# Side-chain swaps in a minibinder against a NIDO domain

An exposed β-strand poses a double chemical problem: its backbone needs hydrogen-bond partners, while the side chains around it need a complementary surface. This site on a NIDO domain-containing protein from Onchocercidae presented strands with aliphatic and aromatic residues, bordered by loops carrying polar and charged groups.

Target sequence, possibly a single domain of the protein: MLARLTLSVHNKFHQKDFRARSLFIISYDRMLQIDTDQENSFQVVIARGDNATFAMYLFEQIESDSGLSGFSSGIEFFELPFEMLANGSNINERGKWLFRIDGIVPLHCPAGTLDPPLCQRECDAGTWGFRCENKCHCRNDIPCDFATGFCSNAQCADGWTGISCFEG

Starting minibinder, 70 residues: MIEYEVGGARVRDDPDEEIVIIHFSRRSRDVEIPRGLAGQILRASFSRNRFLIEVLGRIEIWFLEFKARN

Backbone model:
Amino acid sequence: MLARLTLSVHNKFHQKDFRARSLFIISYDRMLQIDTDQENSFQVVIARGDNATFAMYLFEQIESDSGLSGFSSGIEFFELPFEMLANGSNINERGKWLFRIDGIVPLHCPAGTLDPPLCQRECDAGTWGFRCENKCHCRNDIPCDFATGFCSNAQCADGWTGISCFEG
Amino acid sequence: MIEYEVGGARVRDDPDEEIVIIHFSRRSRDVEIPRGLAGQILRASFSRNRFLIEVLGRIEIWFLEFKARN
């Protein structure tokens, strides 16, 4: 569990400085939907690191016809799309949903992407990072990597320096 | 490593690895779990058709029975 979660945070959510210090794992094994023979099997993992906390849903089998899964932060409510729990993802890992929850406003999408719950839209050219809030300044106005801000030609526009060309 | 049962749920607590695992099956009933890792997981309750986890004093993570029966 720990290694798989860490790899997802690093490679799919694009936060490579995360190291989980503790895990809290809830496992539901073939739980029956009330008044039916429909079984649901899934896990919820809370992973705490030094500077971040992540929640991960892992849906192995959802036989119920309807349901509500998600979280609230006290200021907003976020619902996962029930019809896609076991087959969808915000990180392109079927049945896995990963959120950073330690901020005032949780991160619903990996770096470089927008439009929860599936997070399929990429940042506009010249922007990058979580919620596409960072700008990059690559030479010739080429777009940077949406997740990392790296310029593909390894060159900054005039007056800019650094790995993501945001230092003046 | 400590392993015990509460309300039919199996609990594994490994303080050396800082891992807590709570395993529910269809024979489990509602369970109140003590404060979680780093004192921020205040309460977890589970039943046949829902769960609720309070995290960081303000985040509620859930899977609920989501369709009322007529």
């Amino acid at each position: 569990m720990l290694a798989r979660l860490t790899l997802s945070v690093h490679n799919k959510f694009h936060q490579k400085d995360f190291r989980a210090r503790s895990l809290f794992i809830i496992s539901y094994d073939r739980m029956l939907q009330i008044d039916t023979d429909q079984e649901n099997s899934f896990q919820v993992v809370i992973a705490r690191g030094d500077n971040a906390t992540f929640a991960m849903y892992l849906f192995e089998q959802i036989e119920s016809d309807s349901g509500l899964s998600g979280f609230s932060s006290g200021i907003e409510f976020f619902e996962l799309p029930f019809e896609m729990l076991a087959n969808g993802s915000n990180i392109n890992e079927r049945g896995k949903w990963l959120f950073r929850i330690d901020g005032i406003v949780p991160l619903h999408c990996p770096a470089g992407t927008l439009d929860p719950p599936l997070c399929q839209r990429e940042c506009d050219a010249g922007t990058w990072g979580f919620r596409c809030e960072n700008k990059c300044h690559c030479r010739n106005d080429i777009p940077c990597d949406f997740a990392t801000g790296f310029c593909s030609n390894a060159q900054c526009a005039d007056g800019w320096t650094g790995i993501s060309c945001f230092e003046g | 490593m400590i392993e015990y049962e509460v309300g039919g749920a199996r609990v594994r607590d490994d303080p050396d690895e800082e891992i807590v695992i709570i395993h529910f099956s269809r024979r489990s009933r509602d369970v109140e779990i003590p404060r979680g890792l780093a004192g921020q997981i205040l309460r977890a309750s589970f039943s046949r058709n829902r769960f609720l986890i309070e995290v960081l004093g303000r985040i509620e993570i859930w899977f609920l029975e989501f369709k009322a029966r007529n």

Nothing was measured in a lab; both the structures and the calls on each effect came from computer prediction. Each variant was built on the current lead and compared with it.

## Ile59→Tyr

Ile59→Tyr was predicted to be tolerated, and the starting design remained the current lead. In the binder's last strand, isoleucine had touched target Ser73 and Ile101. Tyrosine also reached target Phe71, Ser72 and Pro106 and hydrogen-bonded to the target backbone, but these additions brought no clear gain.

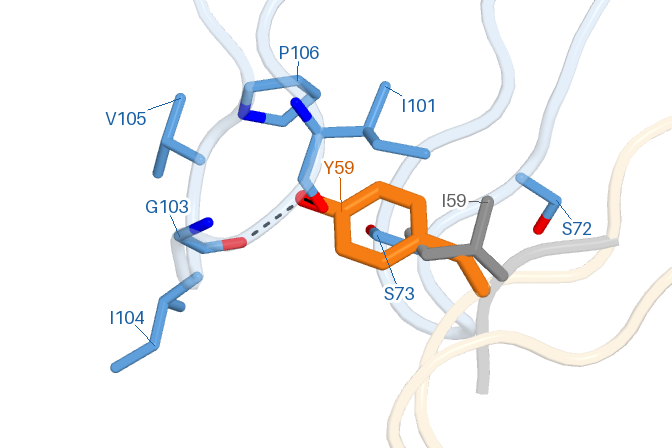
Ile59→Tyr, with the old side chain gray, the new one orange, and target residues including Ser73, Ile101 and Pro106 blue. Dashes in these pictures mark polar contacts in a single prediction; the text counts only contacts that most of the models share.

## Gly36→Glu, Ala38→Gly and Phe63→Ala

Together, these swaps were predicted to strengthen binding, and the variant became the current lead. At position 63 in the last strand, alanine gave up phenylalanine's contact with target Phe59, kept Phe42 and gained Tyr28. Binder Gly38 formed a backbone hydrogen bond to target Arg48, while position 36 made no lasting contact before or after. Removing the ring may have let the strand settle differently, but no swap could be credited alone.

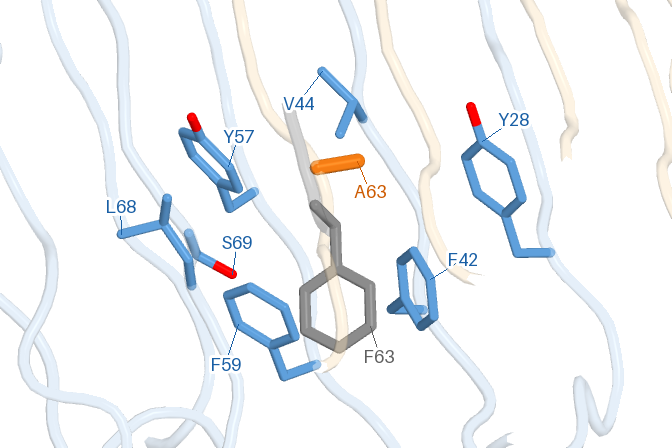
Phe63→Ala among target Tyr28, Phe42, Phe59 and Ser69.

## His23→Asp and Ala63→Asp

This pair was predicted to weaken binding and was dropped. Binder position 23 lost its contact with target Asp29, which a carboxylate might repel. Binder Asp63 still touched target Tyr28 but lost Phe42 and the backbone hydrogen bond to Ser69. Burying a charge among aromatic rings was another plausible cost.

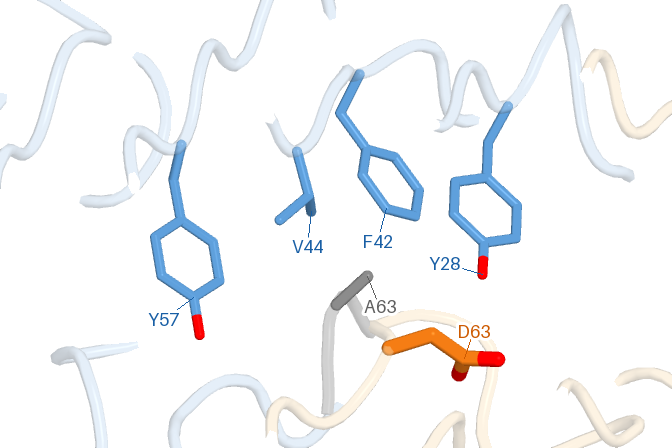
Ala63→Asp beside target Tyr28, Phe42, Val44 and Tyr57.

## Ser25→Trp and Leu64→Trp

Predicted affinity was lower with the two tryptophans, so neither was kept. Binder Trp25 rested against target Asp29, which serine had only grazed. Binder Trp64 retained leucine's contacts with target Asn40, Phe42 and Phe82 and added Ile62, Gly67 and Leu85. Binder Arg26, Arg35 and Phe66 each lost some packing, suggesting that the extra bulk disturbed the fit elsewhere.

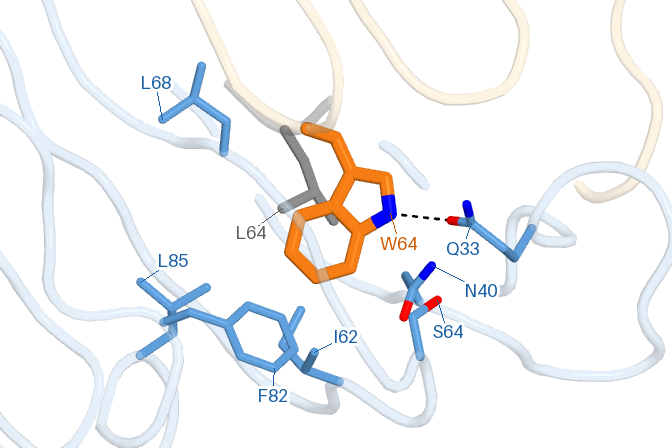
Leu64→Trp near target Asn40, Ile62, Phe82 and Leu85.

## Phe51→Asp and Ala63→Leu

These swaps were predicted to be severely damaging and were discarded. The variant could not be placed reliably on the target, leaving its contacts unknown. Binder Phe51 had lain against target Tyr28, Met31 and Phe42, a patch it shared with binder Ala63. A carboxylate probably suited those nonpolar surroundings poorly, although leucine may have contributed.

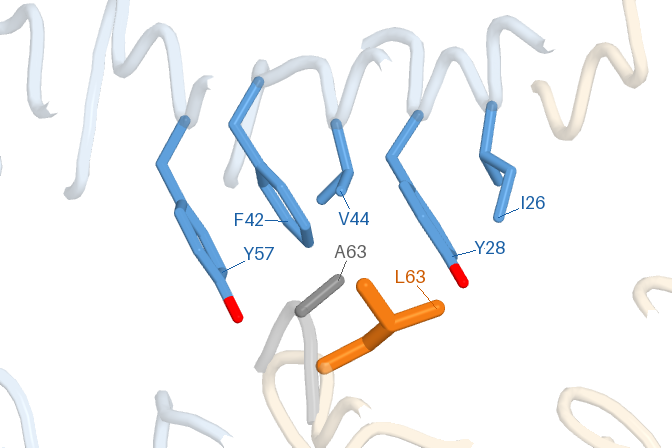
Ala63→Leu with target Ile26, Tyr28, Phe42, Val44 and Tyr57.

## Ile59→Leu and Ala63→Met

This combination was predicted to weaken binding, leaving the current lead unchanged. Binder Leu59 kept target Ser73 and added Ile101. Binder Met63 extended beyond alanine's contacts to target Gln43, Val44, Tyr57 and Phe59. The contacts, which only grew, did not explain the decline.

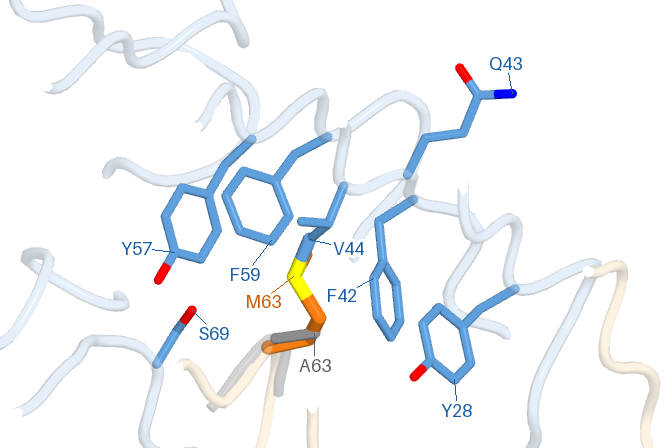
Ala63→Met among target Tyr28, Phe42, Val44, Tyr57 and Phe59.

## Leu56→Asp

Leu56→Asp was predicted to be advantageous and was carried forward. In this binder loop, leucine had touched target Ile101 and Asp102, whereas aspartate only brushed target Arg48. Nearby, binder Gln40 gained contact with target Phe24, and binder Leu42 with target Ile46. Easier hydration or a loose attraction to the arginine may have helped, though no salt bridge appeared.

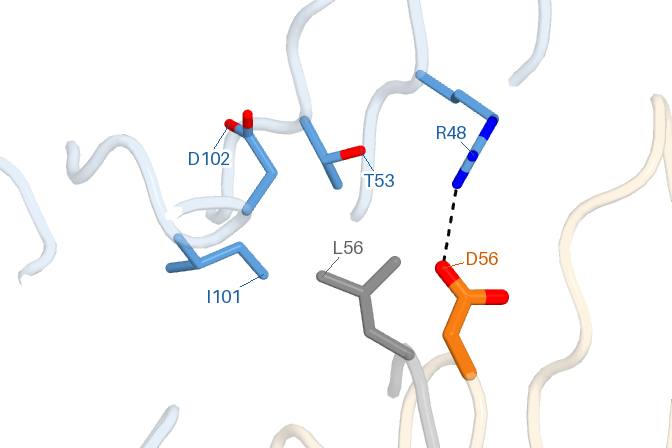
Leu56→Asp near target Arg48, Thr53, Ile101 and Asp102.

## Ile22→Ala and Leu37→Gln

Predicted affinity was far lower for this variant, which was set aside. Binder Ala22 preserved the backbone hydrogen bonds to target Ile25 and Ser27 but no longer reached Ile26. Binder Gln37 lost leucine's contacts with target Ser22 and Phe24. Strand pairing apparently needed the support of nonpolar side chains.

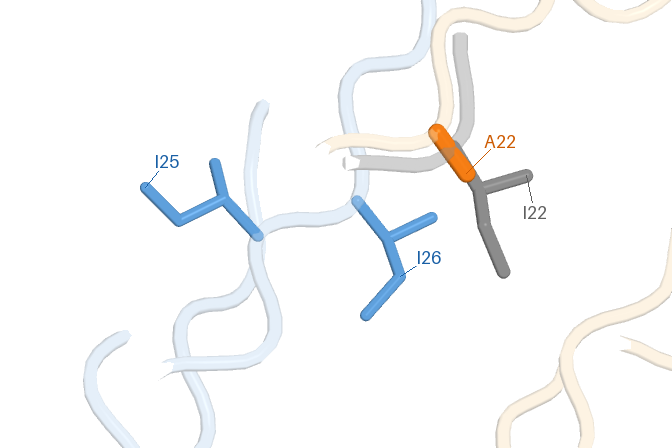
Ile22→Ala opposite target Ile25 and Ile26.

## Glu18→Tyr, Trp62→Gly and Glu65→Ile

The three swaps were predicted to weaken binding greatly, and none was kept. No dependable model of the complex emerged. All three original residues had paired with the target backbone, and binder Trp62 had also covered target Leu68 and Phe77. Glycine removed that ring and may have loosened the strand, but its share of the loss was unresolved.

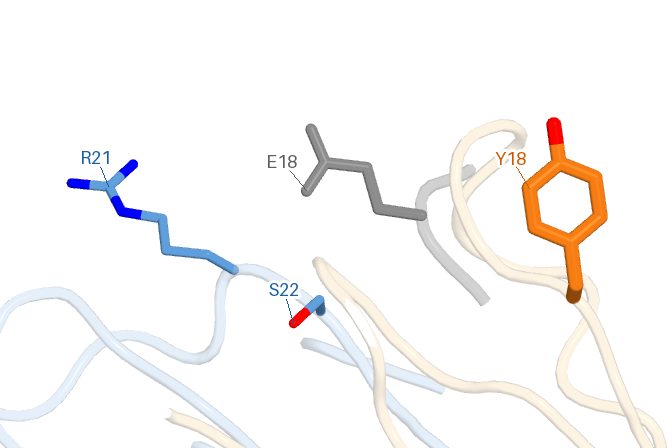
Glu18→Tyr, laid onto the earlier design's pose, beside target Arg21 and Ser22.

## Phe46→Lys and Ala63→Ile

Predicted affinity was higher with this pair, which gave the new current lead. Binder Lys46 touched target Met31 as phenylalanine had, perhaps using its hydrocarbon stem while leaving the charge in water. Binder Ile63 added target Val44 and Tyr57 to alanine's contacts, and binder Ser45 gained a backbone hydrogen bond to target Tyr28. Either swap could have supplied the benefit.

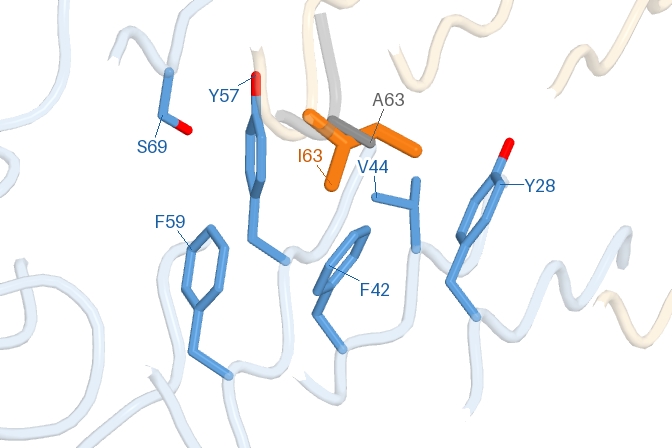
Ala63→Ile among target Tyr28, Phe42, Val44 and Tyr57.

## Glu60→Lys and Ile63→Ala

These swaps were predicted to strengthen binding, and both were carried forward. Binder position 60 kept its backbone pairing with target Ser72 through the charge reversal. Binder Ala63 released target Val44 and Tyr57 while retaining Tyr28, Phe42 and Ser69. These contacts did not account for the gain, but isoleucine's extra reach appeared dispensable.

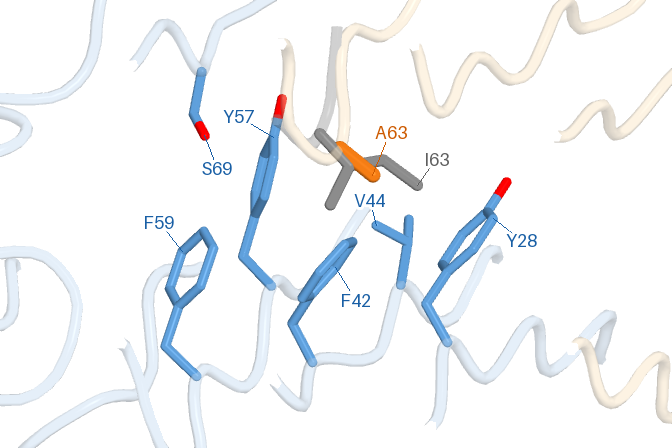
Ile63→Ala beside target Tyr28, Phe42, Val44 and Tyr57.

## Arg48→Met and Ile61→Leu

This pair was predicted to be tolerated without clear benefit, so the current lead stayed. Methionine in the binder loop lost arginine's salt bridge to target Asp35 and most of its contact with Ile34. Binder Leu61 kept target Tyr57 and Phe71 while trading Val44 for Ile46. A similarly sized aliphatic group seemed adequate there, and the salt bridge seemed inessential.

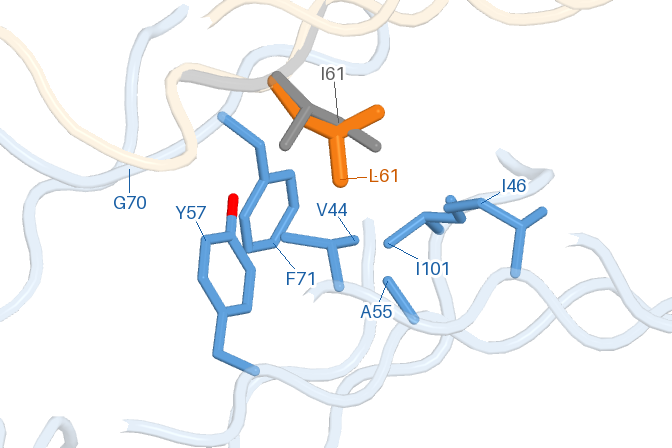
Ile61→Leu among target Val44, Ile46, Tyr57 and Phe71.

## Glu18→Ile and Ile53→Val

The combination was predicted to be strongly damaging and was dropped. Binder Ile18 preserved glutamate's contacts and added backbone pairing with target Arg21, while binder Val53 still touched target Ile26 and Val44. Binder Leu37 and Gln40 lost target Ser22 and Phe24, respectively. Valine may have packed more loosely, but such modest changes hardly explained so large a fall.

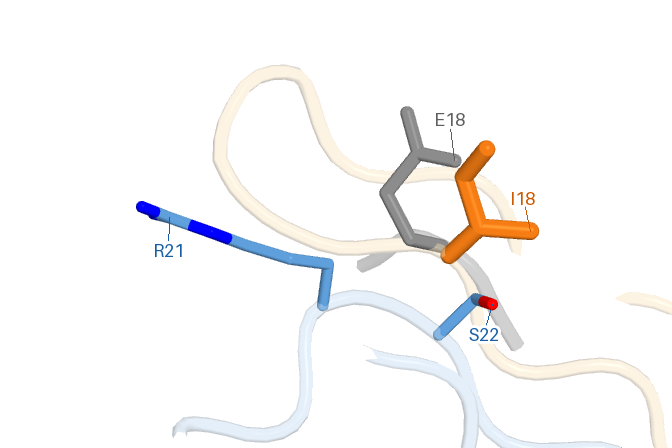
Glu18→Ile beside target Arg21 and Ser22.

## Val20→Trp and Arg35→Val

These swaps were predicted to weaken binding and were not retained. Both positions still touched target Phe24, and binder Trp20 kept the backbone pairing with target Leu23 and Ile25. Binder Gln40, however, lost its contact with that phenylalanine. Crowding around the ring was one possible cause.

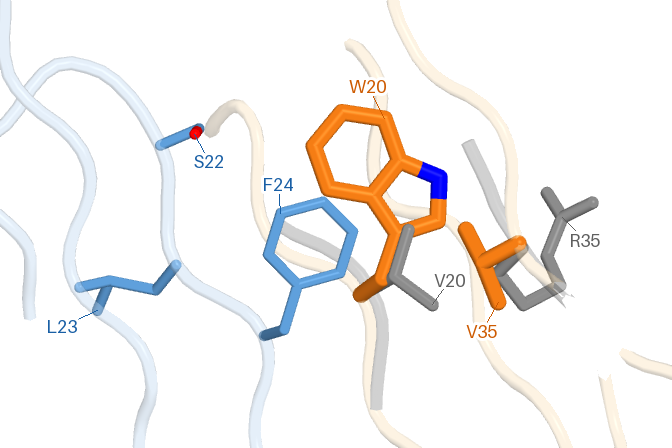
Val20→Trp and Arg35→Val near target Ser22, Leu23 and Phe24.

## Arg26→Ala, Ile61→Trp and Lys67→Gln

Predicted affinity was lower with these three swaps, and the current lead stood. Binder Ala26 lost arginine's salt bridge to target Glu39 and its packing against Leu32. Binder Trp61 kept target Phe71 but lost Val44 and Tyr57, perhaps being too large for isoleucine's space. Binder Gln67 exchanged contact with target Gly67 for a backbone hydrogen bond to Gln33.

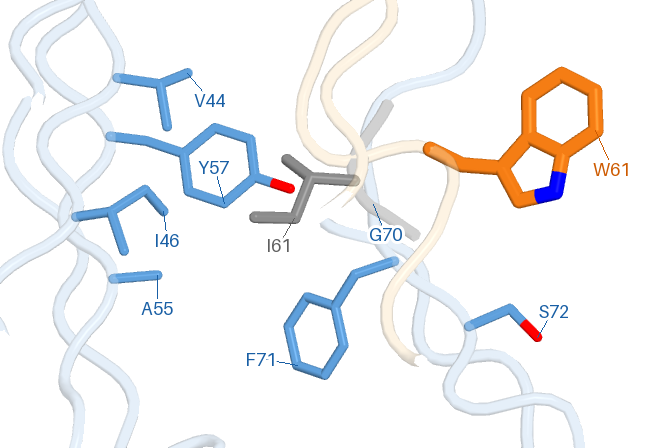
Ile61→Trp among target Val44, Ile46, Tyr57 and Phe71.

## Ile22→Tyr, Ile53→Trp and Lys67→Asn

This set was predicted to weaken binding sharply and was discarded. Binder Tyr22 kept its backbone pairing but shifted from target Ile26 to Phe24. Binder Trp53 added target Phe24 and Ile46, while binder Asn67 left target Gly67 to pair with Ile34. Binder Leu42 and Ala44 lost nonpolar contacts, suggesting that the large rings displaced their neighbors.

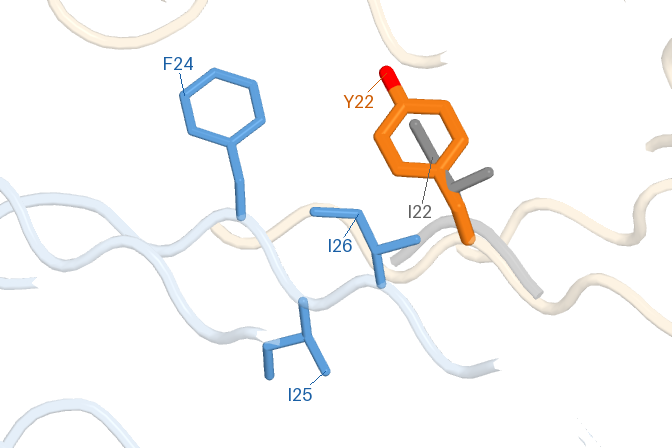
Ile22→Tyr opposite target Phe24, Ile25 and Ile26.

## Ile19→Val

Ile19→Val was predicted to be tolerated, with too little change to replace the current lead. Valine kept the contact with target Leu23 and also touched Ile25. Both side chains are β-branched and suit a strand, which probably made them interchangeable here.

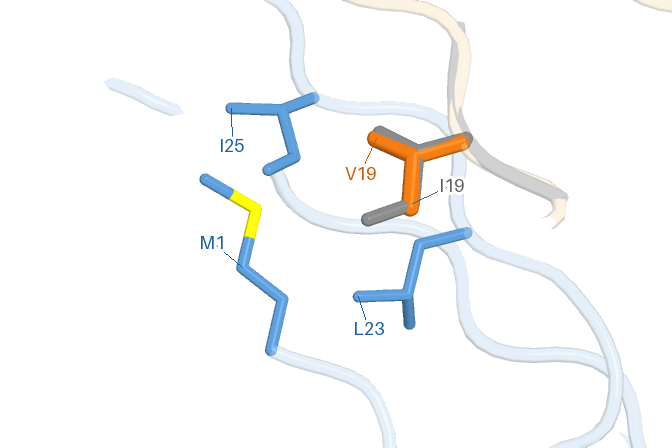
Ile19→Val near target Met1, Leu23 and Ile25.

## The best design and what the target favored

The best design came from the Glu60→Lys and Ile63→Ala variant, and its predicted affinity was far higher than that of the start. Its net swaps were Gly36→Glu, Ala38→Gly, Phe46→Lys, Leu56→Asp, Glu60→Lys and Phe63→Ala.

Final sequence: MIEYEVGGARVRDDPDEEIVIIHFSRRSRDVEIPRELGGQILRASKSRNRFLIEVDGRIKIWALEFKARN

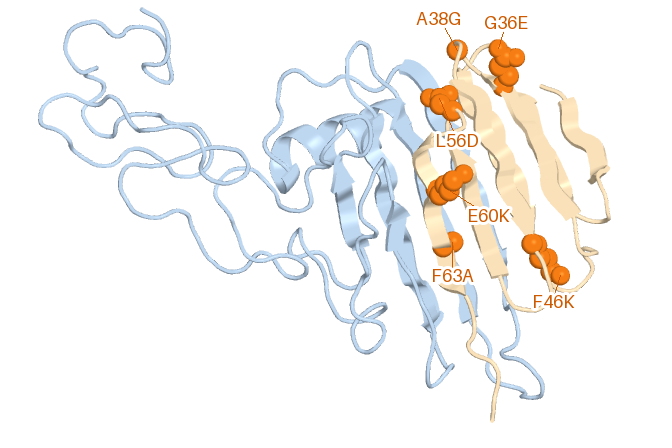
The whole final complex, with the target pale blue, the binder pale orange and side chains that differ from the start as orange spheres.

The predictions favored backbone pairing along binder residues 18–24 and 60–65, supported by closely fitted nonpolar side chains. Medium-sized aliphatic groups at binder positions 20, 22, 37, 42, 53 and 61 covered the target surface formed by Phe24, Ile26, Val44, Ile46 and Tyr57. Binder Phe24 and Phe51 supplied aromatic rings against target Tyr28, as binder Trp62 did against target Phe77. Alanine was enough at binder position 63, and isoleucine also appeared in an improved variant, though that position was never changed alone.

At the binder's margins, the predictions preferred aspartate to leucine at 56, the only gain traced to a single swap, and accommodated lysine at 46 and 60. They also supported keeping binder Glu18 and Arg26, since every variant replacing either fared worse.

The cautions all came from combined swaps. In the binder, the predictions argued against aspartate at 51 or 63, against stripping nonpolar bulk from 22, 37 or 62, and against large rings at 20, 22, 53, 61 or 64. They favored side chains that fitted the available space, and extra contacts alone were a poor guide to predicted affinity.